User: The target is 2-phospho-L-lactate guanylyltransferase from Actinomycetes.

Target sequence: MQGTVYTFETDSREGVVLLDDGSPVPFDAAAFDAGGMRFLRPGQRVRMTLDPAGGRVVLVTLHTLPDPLR

Starting nanobody, numbered sequentially along the chain: QVQLQESGGGLVQAGGSLRLSCTTSGRTSSIKIMSWFRQAPGEEREFVGAIYIRFGFPYYADSVKGRFTISRDNAKNTFYLQMNSLKTEDTAVYYCAADLELRIGMRAENYDYWGQGTQVTVSS

Predicted complex (target, then binder):
């Protein structure tokens, strides 16, 4: 799924992404760290992966990052 | 170990207002998301709204947007649901819930701690 970063706290590495319909989706440090970025800024476009149950974001990264299959 | 207790429910005329309280105790500094849910007789439990504590970011179900407001008093370990422009459809038992993890806040399954509920009845 894709969205726009609403806020990101550098100390905790937690934040909130707004989906295109305005729905807020929080993410924690583990999801951020899995994405390989140093930080995020409000307004950046990101893609997210949910766990299989759909209750938690497990990955957040910039939508332009290359597919790791290369 | 988080305990939650709702209060402030009662009978109110349609168009009126009511403020619910959710008093928290125990490991309250560990709470990451506080939410309100409601359940009318014979219906499934419904998401009302939630607040992500660290960011102070509240969000609401479409059915209550513009009428309900979640707020917090850190000094009292208390969360509020201000309900304005009440309708008979708002009649339900209201529950507060706490999530100690950053899970999606609209899903009741993501909350481990719940209050016992407070009845709100809106008469026409």

Every structure here is modeled, so each binding effect is a prediction rather than a measurement.

The first variant is Y52L/D99I/I104A. In the starting reference, binder Y52 grazes target V16, binder D99 has no steady partner, and binder I104 rests against target L50 and G55. Does the change sacrifice binding strength?

Reply: Yes, predicted strength is sacrificed, so the start remains the reference. Binder L52 settles against target V16, and binder I99 still has no partner. Binder A104 keeps a backbone hydrogen bond to target G55 but gives up the packing, while binder E101 stops packing against target R56. Those losses may matter, though no single substitution can be blamed.

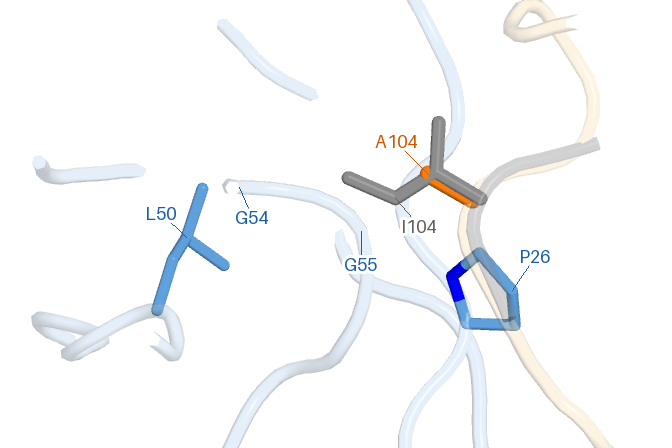
I104A near target P26, L50, G54 and G55, with the old side chain gray, the new one orange and target residues blue. Dashes in these pictures mark polar contacts in a single prediction; the text follows the consensus of the predictions, so the two can differ.

User: Binder F57 lies against target Y6, L18 and P24, and binder R103 touches the similarly charged target R56. Does the F57W/R103L variant lose affinity for the target?

Reply: Yes, predicted affinity is lost. The variant has no reliable pose, so contacts cannot explain why, and the reference stands.

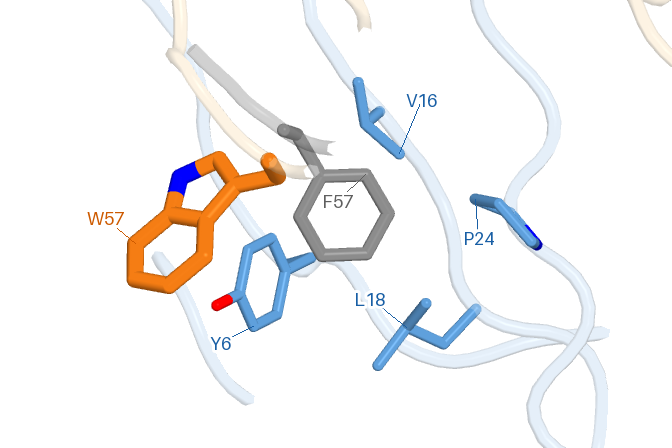
F57W with target Y6, V16, L18 and P24.

User: Binder R54 forms a salt bridge with target E14, while binder Y59 and R103 touch target P24 and R56, respectively. Can you tell me how binding shifts, if at all, with R54S/Y59N/R103N?

Reply: It shifts downward in the prediction. Binder N59 still meets target P24 and binder N103 hydrogen-bonds to target R56, but binder S54 hardly reaches target E14. Losing that salt bridge plausibly outweighs any relief from charge repulsion.

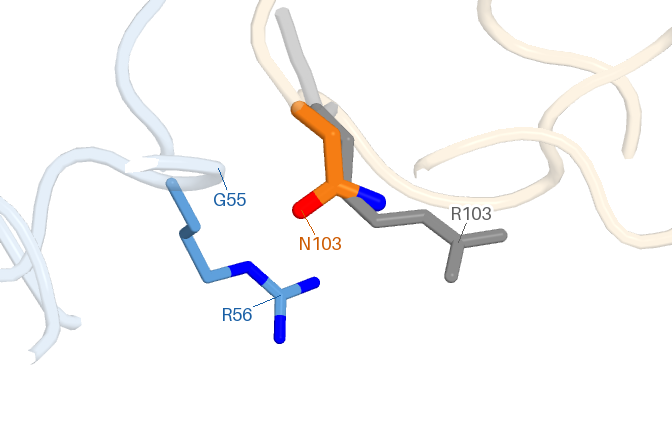
R103N beside target G55 and R56.

User: Binder F55 covers target T7, E14, G15 and V16, and binder I104 meets target L50 and G55. Is binding diminished in the F55N/I104V variant?

Reply: Yes, predicted binding is greatly diminished. No dependable pose emerges. A small polar asparagine may be unable to replace the ring's broad contact, but the valine could also contribute.

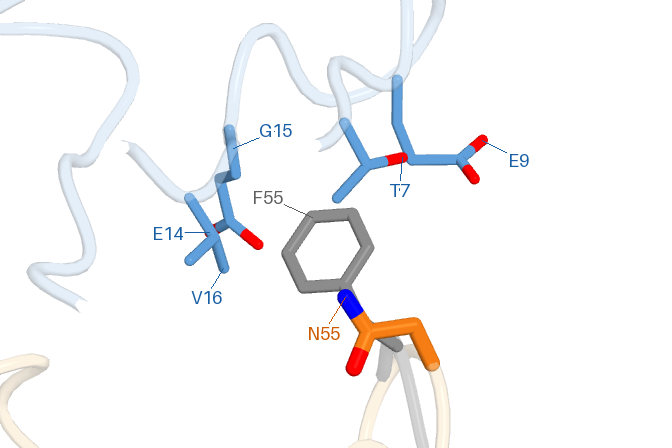
F55N laid onto the earlier design's pose, with target T7, E9, E14, G15 and V16.

User: In CDR3, binder L102 touches target E14, P26 and D28, binder I104 touches target L50 and G55, and binder M106 has no lasting contact. Does L102Y/I104A/M106F sacrifice binding strength?

Reply: No, predicted strength improves, and this variant becomes the reference. Binder Y102 keeps the leucine's partners and adds a hydrogen bond to target E14. Binder F106 reaches target P24, and binder A104 retains the backbone bond to target G55. Elsewhere, binder R54 gains target E9 and S12, while binder F57 loses target L18. The two new rings probably help by covering more surface, though their effects are not separated.

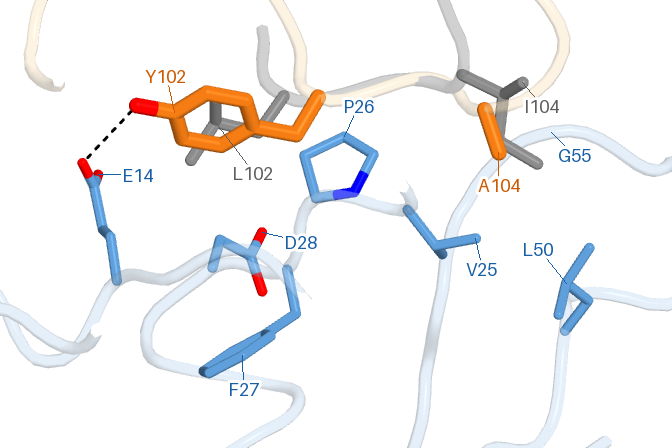
L102Y and I104A among target E14, V25, P26, F27, D28, L50 and G55.

User: Binder F57 now sits against target Y6 and P24, and binder R103 against target G55. Does the F57V/R103Y variant lose affinity?

Reply: Yes, it is predicted to lose affinity. Binder Y103 lies against target G54 and R56, but binder V57 holds only target Y6. Valine seems too short to span the patch to target P24, which may account for the decline.

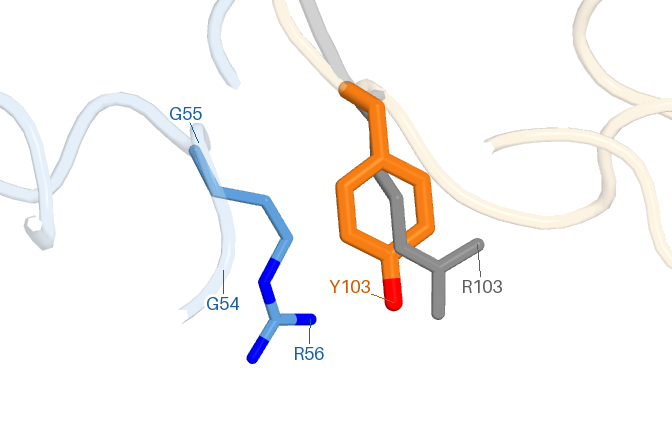
R103Y with target G54, G55 and R56.

User: In this reference, binder Y52 contacts target V16, P24 and P26. Binder R54 touches target E9 and S12 and pairs with target E14. How does binding shift, if at all, with Y52L/R54K?

Reply: Predicted binding shifts upward, and both CDR2 substitutions join the reference. Binder L52 keeps all three nonpolar partners. Binder K54 retains target E9 and the salt bridge, and hydrogen-bonds to target S12. Binder F57 regains target L18 and binder Y102 adds target F27, although binder K32 loses its salt bridge to target E14. The smaller side chains may let neighboring rings seat better.

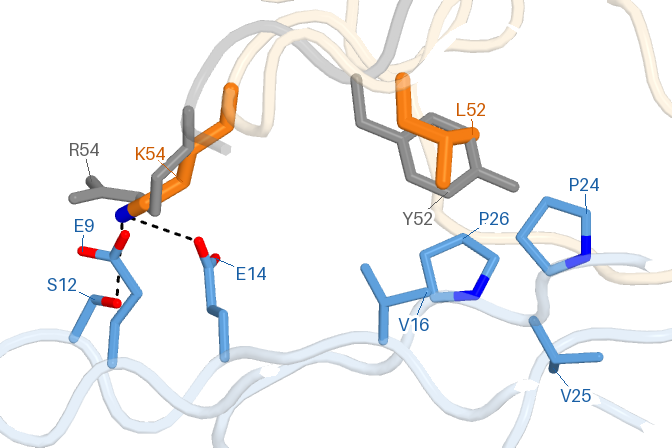
Y52L and R54K with target E9, S12, E14, V16, P24, V25 and P26.

User: Binder L52 rests on target V16, P24 and P26, binder F55 on target T7 and E14 through V16, and binder F106 on target P24. Is binding diminished in L52I/F55L/F106W?

Reply: Yes, it is sharply diminished in the model. Binder W106 adds a hydrogen bond to the target P24 backbone, but binder I52 touches only target P26, and binder L55 only target E9 and G15. Both lose target V16, suggesting that this nonpolar patch depends on shape as well as hydrophobicity.

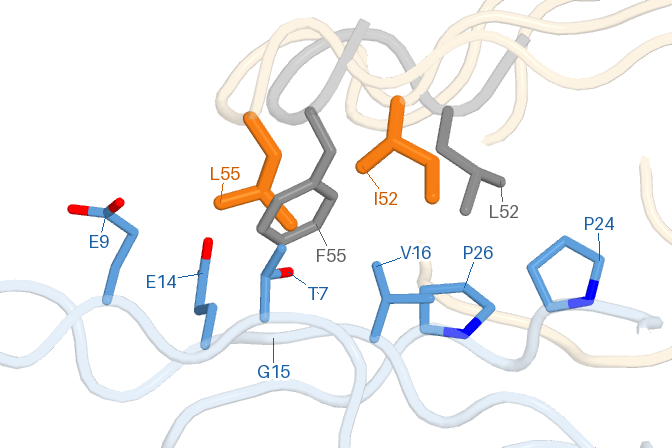
F55L and L52I with target T7, E9, E14, G15, V16, P24 and P26.

User: Binder F55 spans target T7 and E14 through V16, while binder E101 forms a salt bridge with target R56. Does F55M/E101D sacrifice binding strength?

Reply: Yes, a great deal of predicted strength is sacrificed. Binder M55 keeps only target G15 and V16, and the shorter binder D101 touches target R56 without the salt bridge. Reduced coverage and lost charge pairing could both contribute.

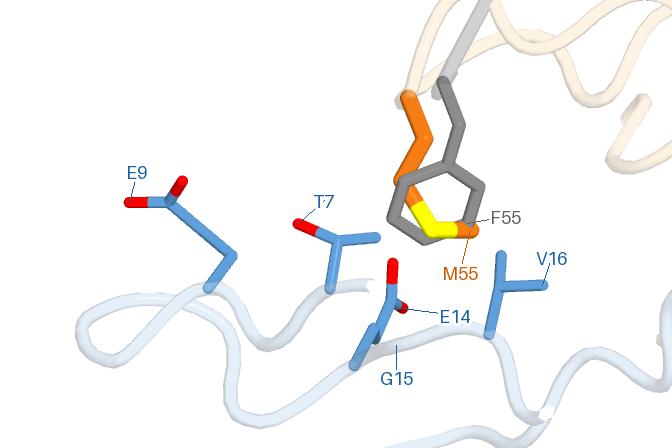
F55M against target T7, E9, E14, G15 and V16.

User: Binder F55 has those same four partners, and binder Y102 lies across target E14, P26, F27 and D28. Does the F55Y/Y102A variant lose affinity?

Reply: No, predicted affinity is roughly preserved, and the reference is unchanged. Binder Y55 covers target T7, G15 and V16 and hydrogen-bonds to the G15 backbone, while binder A102 keeps only target P26. Binder K54 also gains a salt bridge to target E9. The new polar contacts may offset the lost packing, so neither substitution is necessarily neutral alone.

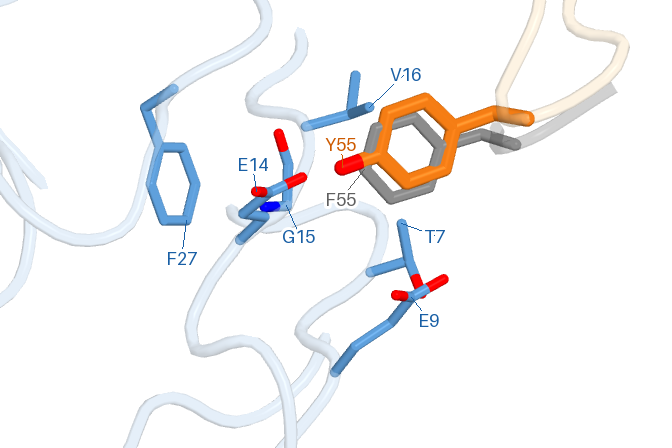
F55Y with target T7, E9, E14, G15, V16 and F27.

User: Binder L52 meets target V16, P24 and P26, and binder E101 pairs with target R56. Can you tell me how binding shifts, if at all, with L52F/E101G?

Reply: It is predicted to shift downward. Binder F52 keeps the two prolines but misses target V16, and binder G101, lacking a side chain, loses target R56 entirely. Either loss could explain the result.

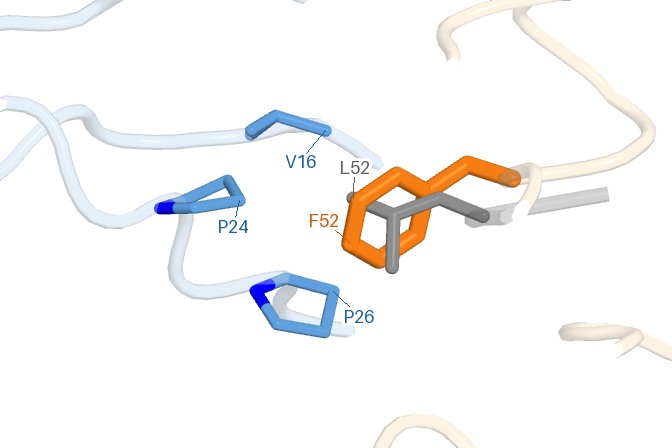
L52F beside target V16, P24 and P26.

User: Binder Y59 leans on target S23 and P24, and binder Y102 on target E14 and P26 through D28. Is binding diminished in Y59F/Y102H?

Reply: Yes, computed binding is diminished. Binder F59 keeps both partners, whereas binder H102 retains only target P26, and binder K54 slips off target E9. The likely cost is lost packing, here without the added polar contacts that accompany Y102A.

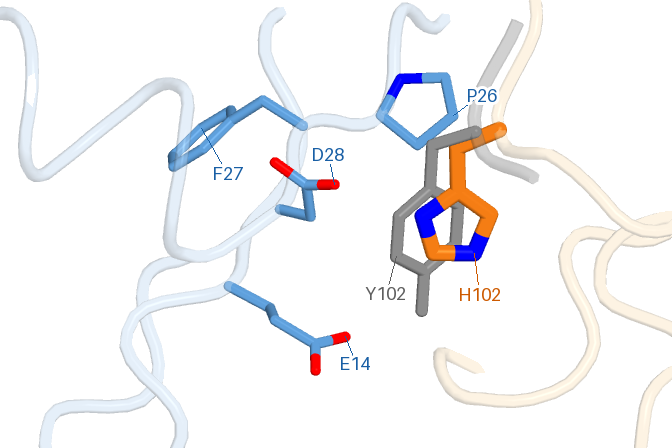
Y102H with target E14, P26, F27 and D28.

User: Binder L52 fits against target V16, P24 and P26, while binder R107 only brushes target G54 and G55. Does L52W/R107T sacrifice binding strength?

Reply: Yes, predicted strength falls steeply. The binder cannot be placed with confidence, so crowding by the bulky tryptophan is only a possibility.

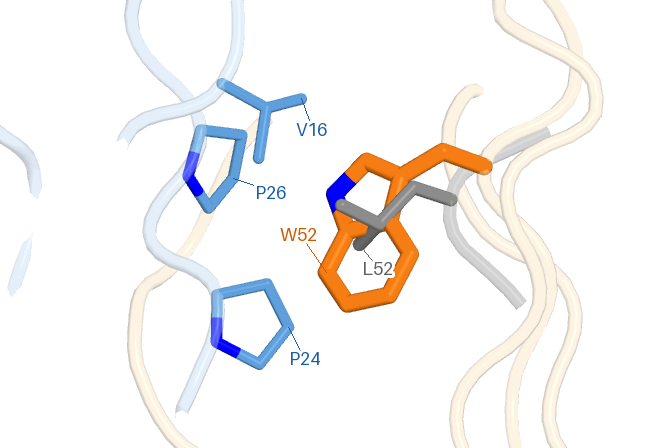
L52W near target V16, P24 and P26.

User: Binder L52 has those same partners, binder K54 engages target E9, S12 and E14, and binder F57 covers target Y6, L18 and P24. Does the L52I/K54Y/F57G variant lose affinity?

Reply: Yes, much of the predicted affinity is lost. There is no trustworthy pose to inspect, but removing both a positive charge and a ring from CDR2 plausibly weakens several contacts at once.

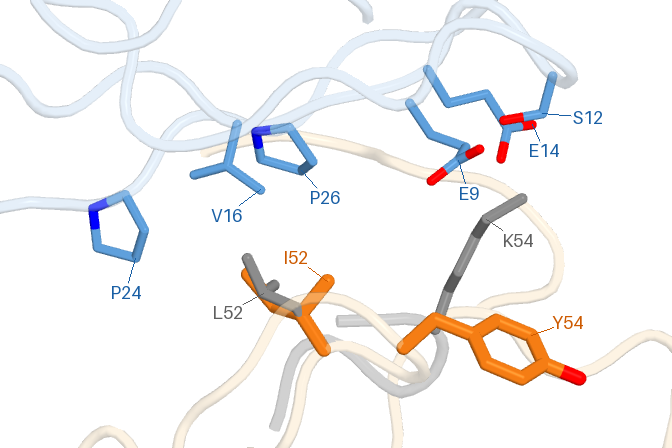
L52I and K54Y with target E9, S12, E14, V16, P24 and P26.

User: Binder D99 makes no stable target contact, and binder N110 just grazes target G54. How does binding shift, if at all, with D99I/N110Y?

Reply: It shifts upward in the prediction, making this the reference. Direct contacts do little to explain it: binder I99 has no steady partner, and binder Y110 only skims target G54 and G55. Elsewhere, binder K32 recovers its salt bridge to target E14, and binder R103 hydrogen-bonds to the target G54 backbone, though it also nears the positive target R56. An indirect effect on CDR3 shape or overall charge is possible.

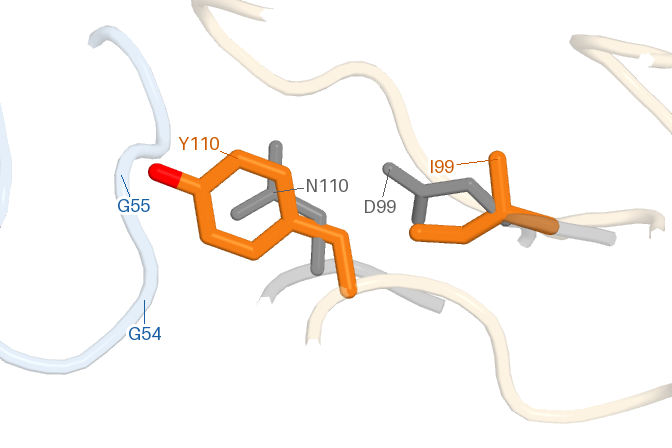
N110Y and D99I with target G54 and G55.

User: Binder L52 contacts target V16, P24 and P26. Binder A104 touches target L50 and bonds to the target G55 backbone, while binder Y110 skims target G54 and G55. Is binding diminished in L52Y/A104S/Y110D?

Reply: Yes, predicted binding is heavily diminished. Binder S104 preserves the alanine's contacts, but binder Y52 misses target V16 and binder D110 has no steady partner. Binder K54 also loses its interactions with target E9, S12 and E14, so a disturbed CDR2 fit may be responsible.

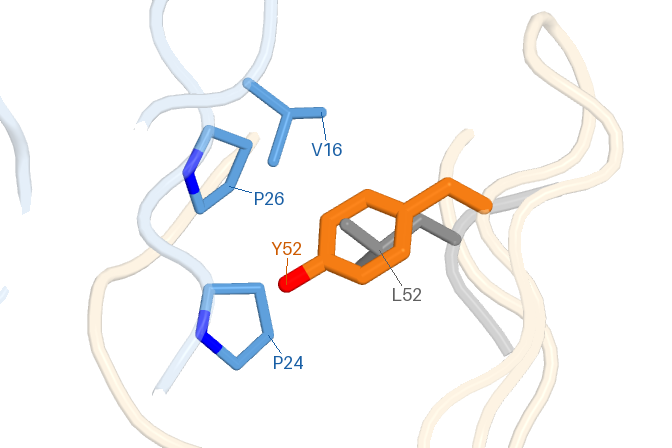
L52Y against target V16, P24 and P26.

User: Binder F55 now covers target T7, E9, E14, G15 and V16, and binder F57 covers target Y6, L18 and P24. Does F55R/F57L sacrifice binding strength?

Reply: Yes, the predicted sacrifice is large. Binder R55 keeps only target T7, forming no salt bridge with the nearby glutamates, and binder L57 keeps only target Y6. These target strands appear to suit broad, flat rings.

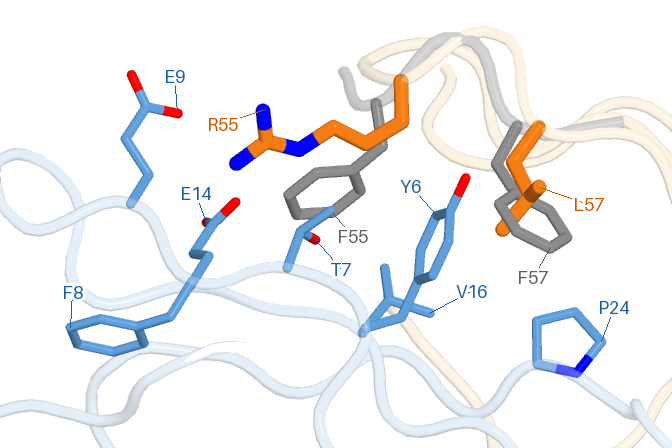
F55R and F57L with target Y6, T7, F8, E9, E14, V16 and P24.

User: Binder L52 sits on target V16, P24 and P26, and binder F55 has the same five partners. Does the L52E/F55L variant lose affinity?

Reply: Yes, expected affinity drops sharply. The pose is too uncertain to give contacts, but placing a carboxylate against a nonpolar patch while removing the adjacent ring is probably costly.

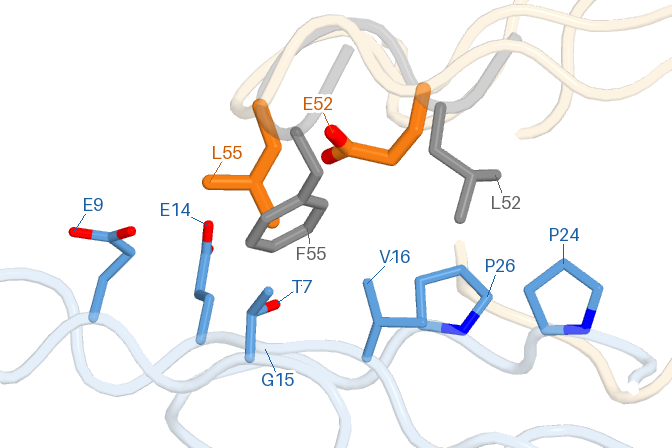
F55L and L52E with target T7, E9, E14, G15, V16, P24 and P26.

User: Binder F57 touches target Y6, L18 and P24. Binder Y102 covers target E14 and P26 through D28, hydrogen-bonding to that glutamate, and binder Y110 brushes target G54 and G55. Can you tell me how binding shifts, if at all, with F57W/Y102H/Y110L?

Reply: Predicted binding shifts far downward. Binder W57 adds target V16, and binder L110 grazes target G55. Binder H102 keeps the hydrogen bond to target E14 but stops packing against it, and binder K54 loses its salt bridge there. A weaker hold on that glutamate may outweigh the tryptophan's extra contact.

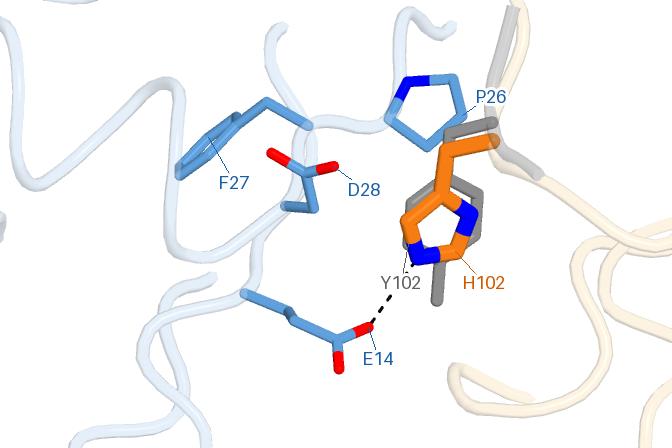
Y102H among target E14, P26, F27 and D28.

User: Which design is best overall?

Reply: The reference carrying Y52L/R54K/D99I/L102Y/I104A/M106F/N110Y is predicted to bind far better than the start, with a confidently modeled interface. It includes all three substitutions of the unfavorable first variant, which suggests that their value depends on the surrounding residues.

Final sequence: QVQLQESGGGLVQAGGSLRLSCTTSGRTSSIKIMSWFRQAPGEEREFVGAILIKFGFPYYADSVKGRFTISRDNAKNTFYLQMNSLKTEDTAVYYCAAILEYRAGFRAEYYDYWGQGTQVTVSS

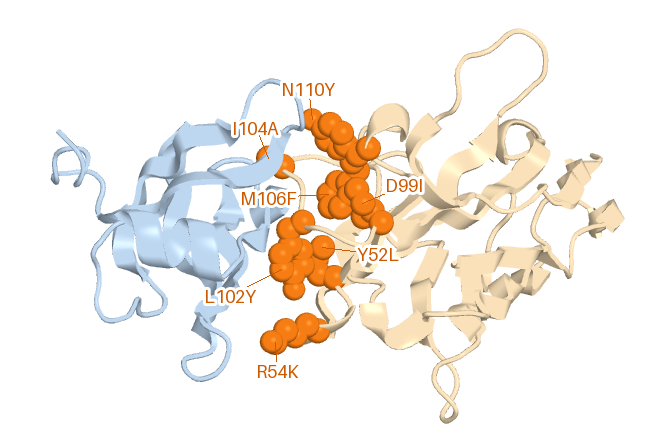
The whole final complex, with the target pale blue, the binder pale orange and side chains that differ from the start as orange spheres.

User: What does this target want from a binder?

Reply: The predictions favor a well-fitted nonpolar CDR2 surface across the target's strands. That means leucine at binder 52 against target V16, P24 and P26, phenylalanine or possibly tyrosine at binder 55 over target T7, G15 and V16, and phenylalanine at binder 57 against target Y6, L18 and P24. Binder Y59 and F106 add rings around target P24.

They also favor complementary charges, with binder K32 and K54 at target E14 and binder E101 at target R56. Tyrosine at binder 102 supplies both packing and a hydrogen bond, while alanine can suffice at binder 104, whose backbone pairs with target G55.

The predictions disfavor variants with nonaromatic residues at binder 55 or 57, tryptophan at 52 or 57, isoleucine or glutamate at 52, histidine at 102, or broken salt bridges at 54 or 101. Each preference is inferred from substitutions made in combination.